# Changing a minibinder against a serine/threonine kinase

The target is a non-specific serine/threonine protein kinase from Bilateria.

Target sequence: HFMHRFPAHLEFYISLGVKERQGIVGPQSVAIKIIDKSQLDAVNLEKIYREVQIMKMLDHPHIIKLYQVMETKSMLYLVTEFAKNGEIFDYLASHGRLSEAEARRKFWQILSAVEYCHSRKIVHRDLKAENLLLDNNMNIKIAGIPLDFGVFF

Starting minibinder: MSEEEKELTEEEKKERRRRALLAGAEFFLENFKDDDDIKVIGDNGKVMDKEEIKKQYEELKKQ

Predicted starting complex, target first:
Amino acid sequence: HFMHRFPAHLEFYISLGVKERQGIVGPQSVAIKIIDKSQLDAVNLEKIYREVQIMKMLDHPHIIKLYQVMETKSMLYLVTEFAKNGEIFDYLASHGRLSEAEARRKFWQILSAVEYCHSRKIVHRDLKAENLLLDNNMNIKIAGIPLDFGVFF
Amino acid sequence: MSEEEKELTEEEKKERRRRALLAGAEFFLENFKDDDDIKVIGDNGKVMDKEEIKKQYEELKKQ
């Protein structure tokens, strides 16, 4: 298998890198997020760089780890932790509701991550269902910048 | 185990980082030609060119 280039790089890679990226790193549980800098104005590009710097500082079991950044003139590539089971919203649409115990456990994992960020004076301004990913063990992984430019309000 | 469950040891974190860097280097080497202008932003903002990335890949594979 090989790395596939996708139309509308940002949207496609972000979705596939989160849910079902194959051939990028089969055994390695990493995703590669691709951001086309040429499609961004200067304000959004500055936001992306700032958020990348924040993500490099975060190390928590329930926050997606950013391992490495690669950059060309037109592209930014983020090597991140891969959450195999994708967005919790998509999972619930396919598999039904969580049990009370499972819901409580995931809520606790989110709170743990939020407290971690707050203790470092960092705020995730846009904690939506689409930023809540599930790893192979059904543990919450909060995504940072993998979605859209300036998603973090 | 504690109620925080399965917190990774420092050795496990080091190995995950190694594998992630290998995957990133493989992606880079497979998807960019020798004449492409690419840079990796490493520790402390150090920029690596393609030859440095190849060197990093070879060193990481040996481990």
């Amino acid at each position: 298998h090989f790395m596939h280039r996708f139309p509308a790089h940002l949207e496609f890679y972000i979705s596939l890198g989160v849910k079902e990226r194959q051939g990028i790193v089969g055994p390695q549980s990493v995703a590669i997020k691709i951001i086309d800098k040429s499609q961004l104005d200067a304000v959004n590009l500055e936001k992306i760089y700032r958020e990348v710097q924040i993500m490099k500082m975060l190390d928590h079991p329930h926050i997606i780890k950013l391992y490495q950044v690669m950059e060309t003139k037109s592209m930014l590539y983020l090597v991140t932790e891969f959450a195999k089971n994708g967005e919790i919203f998509d999972y619930l649409a396919s598999h039904g509701r969580l049990s009370e115990a499972e819901a409580r456990r995931k809520f606790w994992q989110i709170l743990s991550a939020v407290e971690y960020c707050h203790s470092r004076k960092i705020v995730h301004r846009d904690l939506k269902a689409e930023n809540l990913l599930l790893d192979n063990n059904m543990n919450i992984k909060i995504a940072g910048i993998p979605l859209d430019f300036g998603v973090f309000f | 185990m504690s109620e925080e469950e399965k917190e990774l040891t420092e050795e496990e974190k080091k190995e995950r980082r190694r594998r992630a860097l290998l995957a990133g280097a493989e992606f880079f080497l497979e998807n960019f030609k020798d004449d492409d202008d690419i840079k990796v932003i490493g520790d402390n903002g150090k920029v690596m060119d393609k030859e440095e990335i190849k060197k990093q890949y070879e060193e990481l594979k040996k481990q």

Every structure, and every verdict on whether a change strengthens, weakens or preserves binding, is computed rather than measured.

## F27R

Phe27, on the binder's second helix, packs against target Ile32, Met70 and Tyr77. Does F27R push affinity up or down from the parent sequence, the best design so far?

Prediction: Down. No reliable pose emerges, probably because a charged arginine suits this hydrophobic patch poorly.

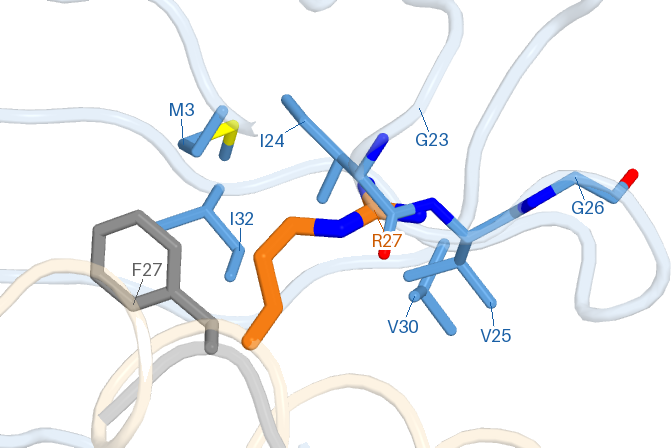
F27R overlaid on the parent's pose near target Val30 and Ile32, with old side chains gray, new ones orange and target residues blue. Throughout, dashed lines are the polar contacts of just the one model drawn; the discussion ignores those that don't recur across predictions.

## K13N + R19T + I41Q

On the second helix, Lys13 forms a salt bridge with target Asp59 and Arg19 rests on target Gln28. Ile41, in the binder's strand, packs and backbone-bonds with target Val69. Does this variant leave affinity intact?

Prediction: No, it drops. The binder finds no dependable placement. Losing charge or packing at any of these sites could be responsible.

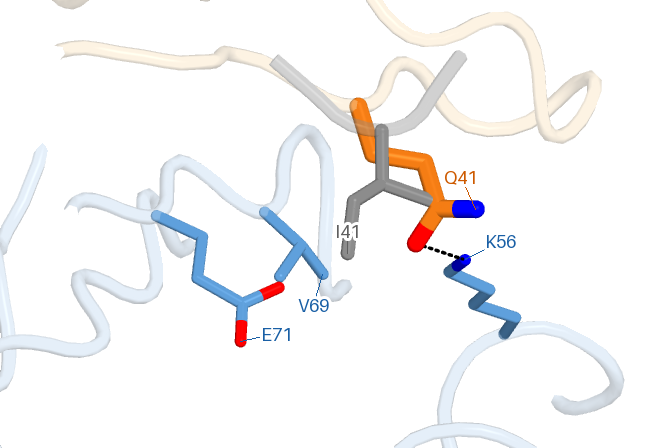
I41Q with target Lys56, Val69 and Glu71.

## E5Y + F32H

Glu5, on the first helix, has no stable target contact, while loop residue Phe32 lies against target Thr72 and Tyr77. Does the variant gain or lose affinity?

Prediction: It gains, and becomes the parent sequence. In a shifted pose, Tyr5 packs on target Pro61 and His62, while His32 both packs and hydrogen-bonds with Tyr77. Either the added ring or the polar bond may help.

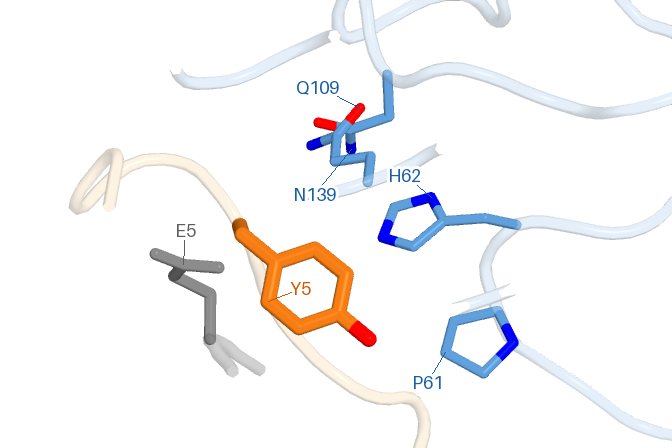
E5Y with target Pro61 and His62.

## D43E

Loop residue Asp43 grazes target Lys56. Does D43E disrupt association?

Prediction: Yes. Glu43 still only grazes Lys56, but the pose moves and binder Lys13 loses its salt bridge to target Asp59. The cost may lie in that rearrangement.

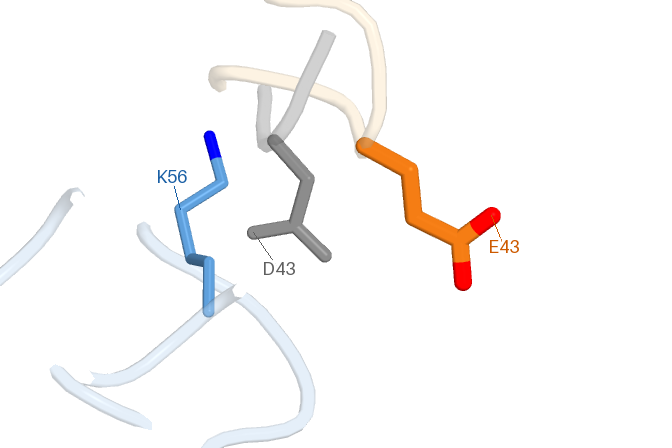
D43E near target Lys56, with the old binder overlaid on the new pose.

## E7N

Glu7, on the first helix, brushes target Pro61. Does E7N enhance binding?

Prediction: Yes, and the change is kept. Asn7 makes no lasting contact, and binder Arg16 loses a salt bridge to target Glu81, so the contacts don't explain the gain.

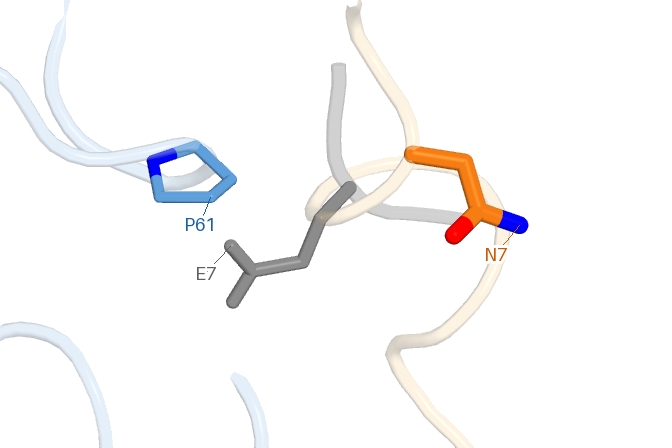
E7N with target Pro61.

## A25T + F28L + V40I

On the second helix, Ala25 has no stable partner and Phe28 covers target Met70, Thr72 and Tyr77. Strand residue Val40 meets target Met70 and Glu71. Does affinity go up or down?

Prediction: Up, giving a new parent sequence. The pose shifts, with Leu28 on Met70 and Tyr77, Ile40 on target Gln68 and Met70, and Thr25 lightly touching that same pair. Together they may fit around Met70 better.

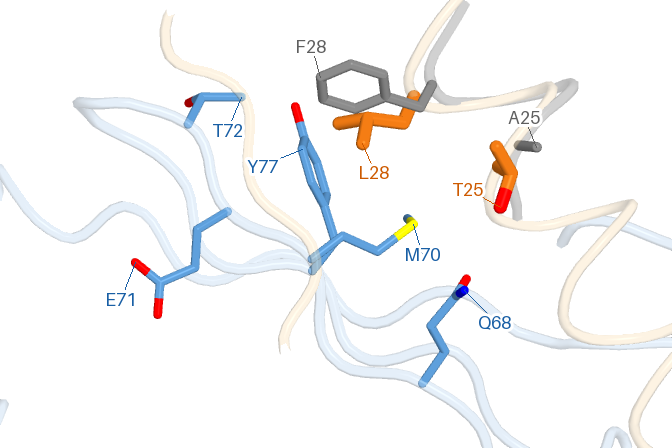
F28L and A25T with target Gln68, Met70 and Tyr77.

## Y5H + I41V

Tyr5 now has no steady partner, while Ile41 packs and backbone-bonds with target Val69. Is affinity left intact?

Prediction: No, it falls sharply. The pose moves, His5 skims target Pro61 and His62, and Val41 loses the hold on Val69. Isoleucine's extra carbon may help seat the strand, though neither change is tested alone.

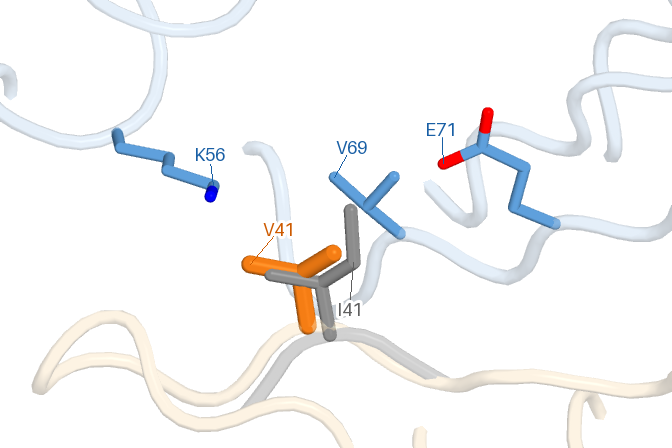
I41V with target Lys56, Val69 and Glu71.

## E4S + L21Q + F27W

Glu4, on the first helix, makes no stable contact. Leu21, on the second, packs on target Gln68, and Phe27 on target Ile32 and Tyr77. Is affinity gained or lost?

Prediction: Gained, and all three changes carry forward. Trp27 spreads across target Ile14, Leu16, Ile32, Met70 and Tyr77. Gln21 keeps its packing and adds hydrogen bonds to Gln68 and the backbone of target Tyr67, while Ser4 grazes target Pro61. Broader hydrophobic cover and new polar bonds are both plausible contributors.

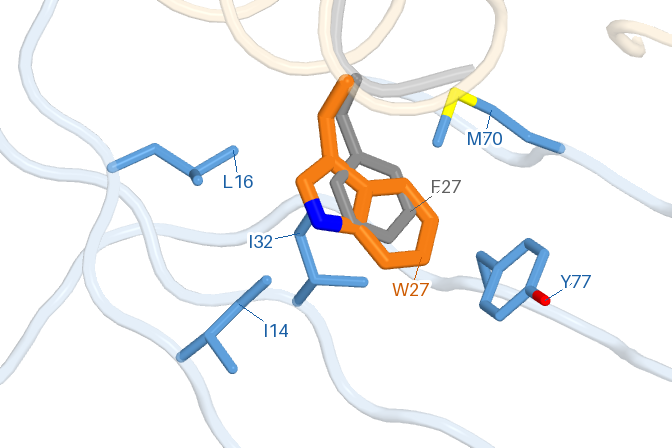
F27W with target Ile14, Leu16, Ile32, Met70 and Tyr77.

## Y5E + E26K + K33P

Tyr5 rests on target Pro61, Glu26 on the second helix brushes target Lys19, and loop residue Lys33 has no steady partner. Does this variant disrupt association?

Prediction: Yes, severely. Glu5 leaves Pro61, neither Lys26 nor Pro33 holds a contact, and binder Trp27 slips off target Ile14 and Met70. Lys26 may repel Lys19, or proline may distort the loop.

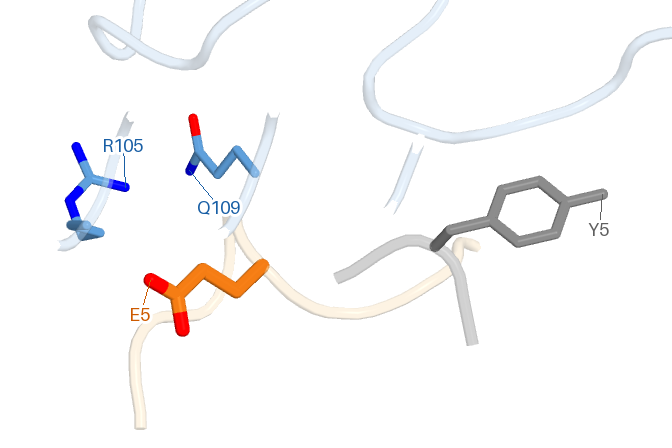
Y5E near target Arg105 and Gln109, with the old binder overlaid on the new pose.

## Y5D + W27F + K39R

Tyr5 sits on target Pro61, Trp27 spans the hydrophobic patch, and strand residue Lys39 backbone-bonds with target Glu71. Is binding enhanced?

Prediction: No, essentially unaltered, so the parent sequence stays. Asp5 leaves Pro61, Phe27 keeps just target Ile32 and Tyr77, and Arg39 preserves the backbone bond. Tryptophan's wider reach appears dispensable in this combination.

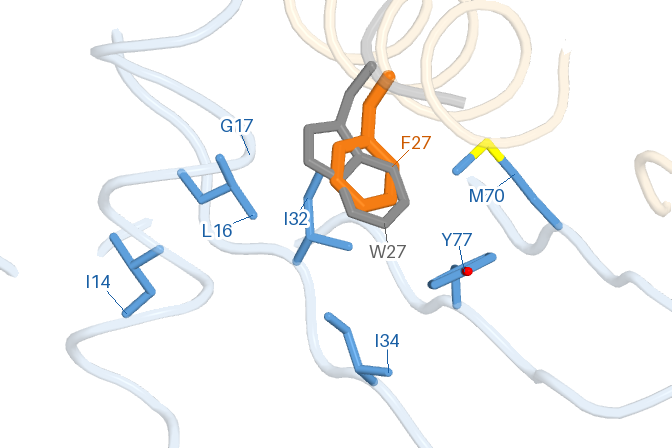
W27F with target Ile14, Leu16, Ile32, Met70 and Tyr77.

## D37E

Loop residue Asp37 lightly touches target Glu71 and Thr72. Does D37E move affinity up or down?

Prediction: Neither, it seems, and it is not adopted. Glu37 keeps the charge and only brushes Glu71, consistent with a peripheral site.

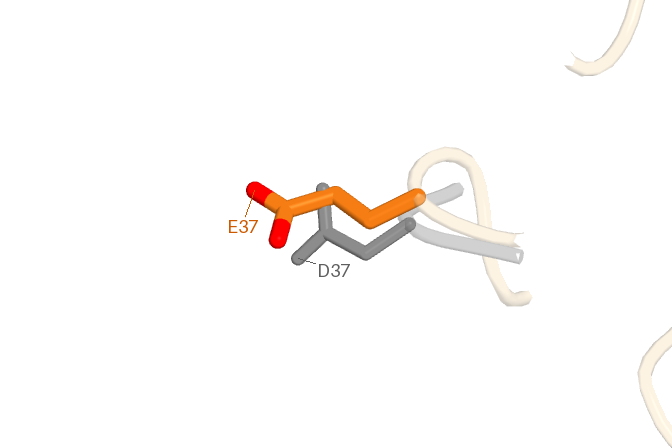
D37E, with no target residue near enough to draw.

## R19S + E26P + K61I

Arg19 packs on target Val18 and Gln28, Glu26 grazes target Lys19, and Lys61, on the third helix, has no stable contact. Does affinity survive intact?

Prediction: No, it plunges. No trustworthy pose is found. Proline lacks the backbone NH a helix needs and may bend this one beside Trp27, though losing Arg19's long side chain could also matter.

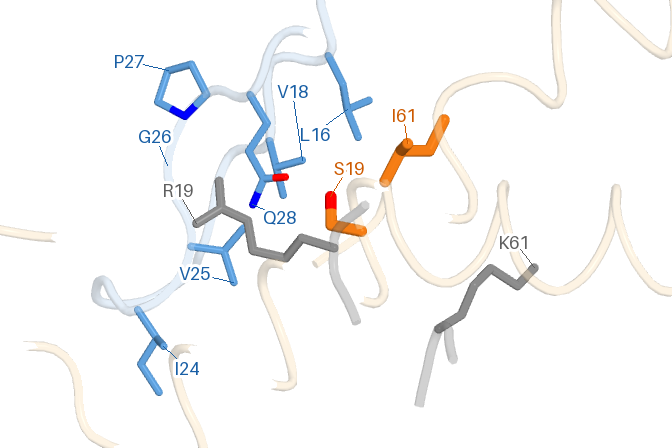
R19S and K61I, with target Val18 and Gln28 among the residues shown.

## Y5L + G42Q + Q63L

Tyr5 packs on target Pro61, the backbone of strand residue Gly42 bonds to target Lys56, and terminal Gln63 has no steady partner. Does the variant gain or lose affinity?

Prediction: Neither, and the parent sequence stands. Leu5 covers Pro61 and target His62, Gln42 merely brushes Lys56, and Leu63 stays unengaged. The Lys56 bond looks expendable here.

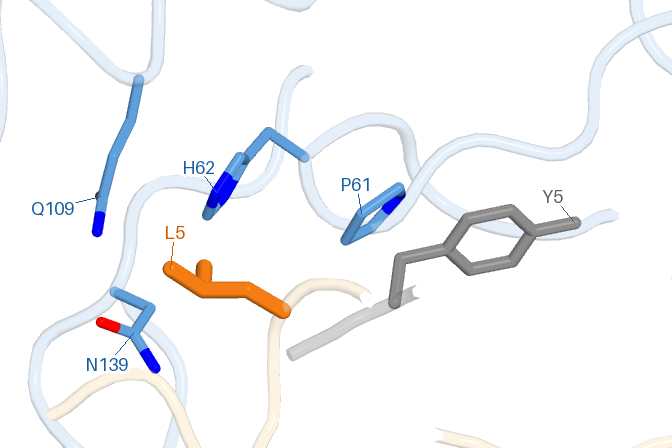
Y5L near target Pro61 and His62, with the old binder overlaid on the new pose.

## W27F + L28F + I40P

Trp27 and Leu28 share target Met70 and Tyr77, while Ile40 packs on target Gln68 and Met70. Is association disrupted?

Prediction: Yes, heavily. Both phenylalanines still pack, but Pro40 only skims target Glu71, and binder Ile41 loses its packing and backbone bond with target Val69. Earlier parents carried both phenylalanines, so proline upsetting the strand is the likelier cause.

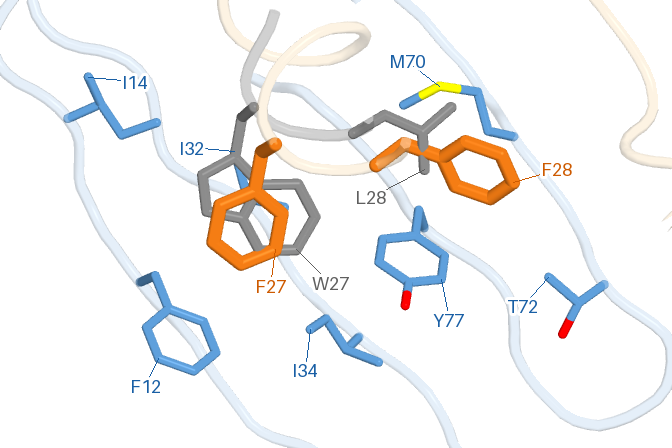
W27F and L28F with target Ile32, Met70 and Tyr77.

## S2Q + Y5K + A23I

Near the binder's N-terminus, Ser2 grazes target His62 and Gln109, and Tyr5 lies on target Pro61. Ala23, on the second helix, meets target Leu16. Does this variant enhance binding?

Prediction: No, it is about level and is set aside. Gln2 and Lys5 hold no contacts, and Ile23 packs on target Val30 instead, perhaps an even trade between hydrophobic partners.

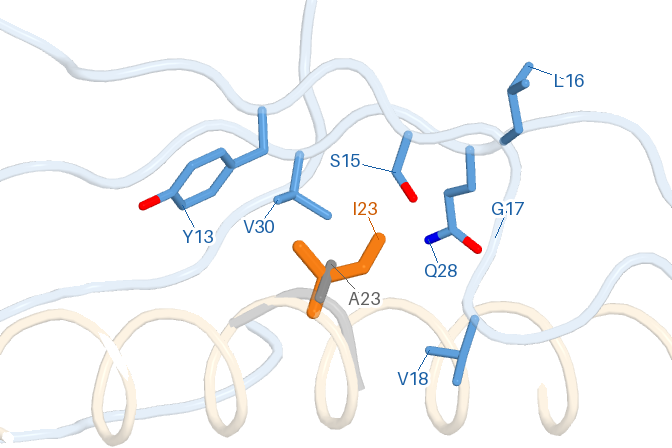
A23I with target Leu16 and Val30.

## K39E

Lys39 pairs its backbone with that of target Glu71. Does K39E push affinity up or down?

Prediction: Down. That bond disappears and the pose shifts, costing binder Gln21 its hydrogen bonds and Trp27 its contact with target Met70. Repulsion between Glu39 and Glu71 is a plausible cause, since arginine preserves the pairing.

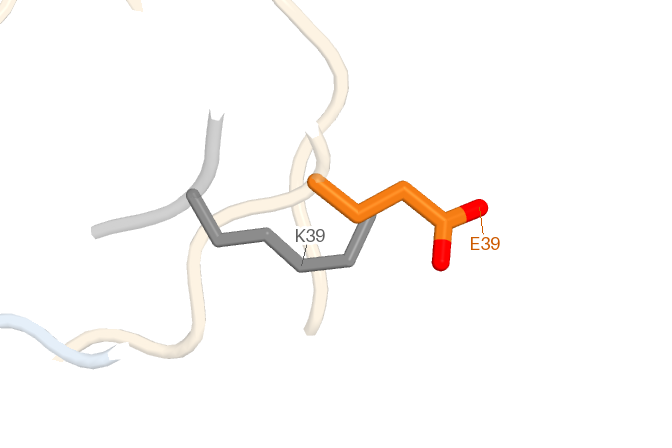
K39E, with the old binder overlaid on the new pose and no target residue within drawing range.

## Y5F + E26R + D43S

Tyr5 packs on target Pro61, while Glu26 and Asp43 brush target Lys19 and Lys56, respectively. Is affinity left intact?

Prediction: No, it drops steeply. Phe5 moves to target His62 and Asn139, Arg26 and Ser43 have no steady partners, and binder Trp27 loses target Met70. Removing acids near target lysines may sacrifice a loose electrostatic attraction.

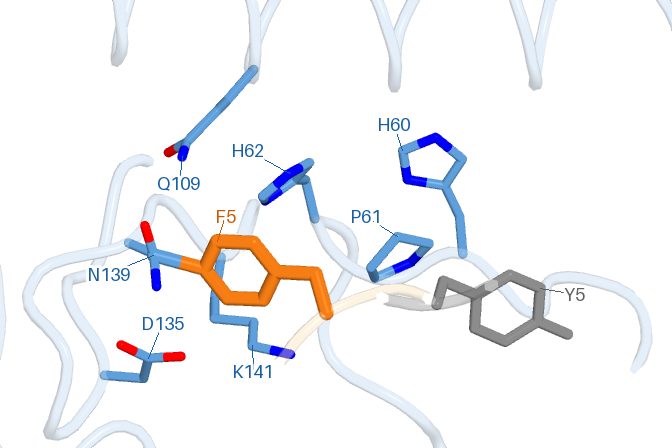
Y5F with target Pro61, His62 and Asn139.

## K6A + K39R

Lys6, on the first helix, has no stable contact, and Lys39 backbone-bonds with target Glu71. Is affinity gained or lost?

Prediction: Neither, so the parent sequence remains. Ala6 settles against target Asp59, His60 and Pro61, and Arg39 keeps the bond while adding packing. As the pose shifts, binder Arg17 and Gln21 lose contacts with target Tyr67, possibly cancelling those gains.

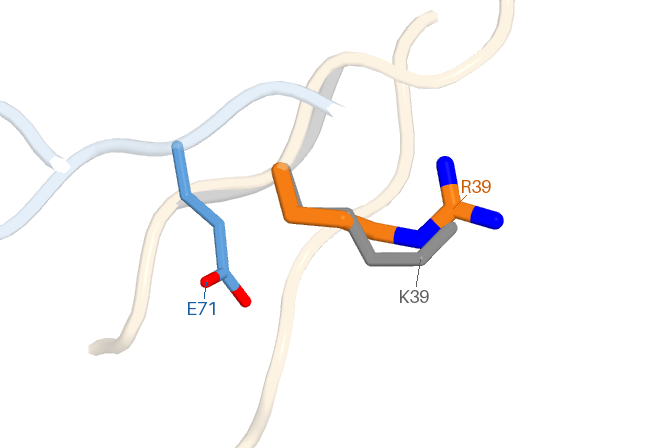
K39R with target Glu71.

## What this target wants

The best design carries E4S + E5Y + E7N + L21Q + A25T + F27W + F28L + F32H + V40I. It is predicted to bind far better than the start, with a confidently modelled interface.

Final sequence: MSESYKNLTEEEKKERRRRAQLAGTEWLLENHKDDDDIKIIGDNGKVMDKEEIKKQYEELKKQ

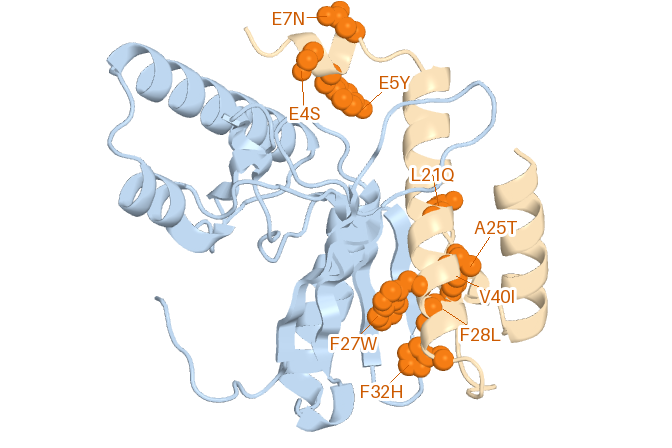
The final complex, with the target pale blue, the binder pale orange and changed side chains as orange spheres.

The predictions favor hydrophobic cover of the target's strands around Ile32, Met70 and Tyr77. That means an aromatic at binder position 27, either tryptophan or phenylalanine, supported by Leu28 and Ile40. At the edges, they favor side chains that can hydrogen-bond: Gln21 and Thr25 near target Gln68, and His32 against target Tyr77. Most of these arrived in groups, so their individual worth is uncertain.

They also favor a binder strand paired with target Val69 and Glu71, with lysine or arginine at 39 and isoleucine at 41. Arg19, Glu26 and Asp43 are best retained, since every variant replacing one has weaker predicted binding. Position 5 is more forgiving, accepting leucine, lysine or aspartate in combination with other changes.

The models argue against arginine at 27, glutamate at 39 or 43 and, less directly, a positive charge at 26 or proline within the contacting helix or strand.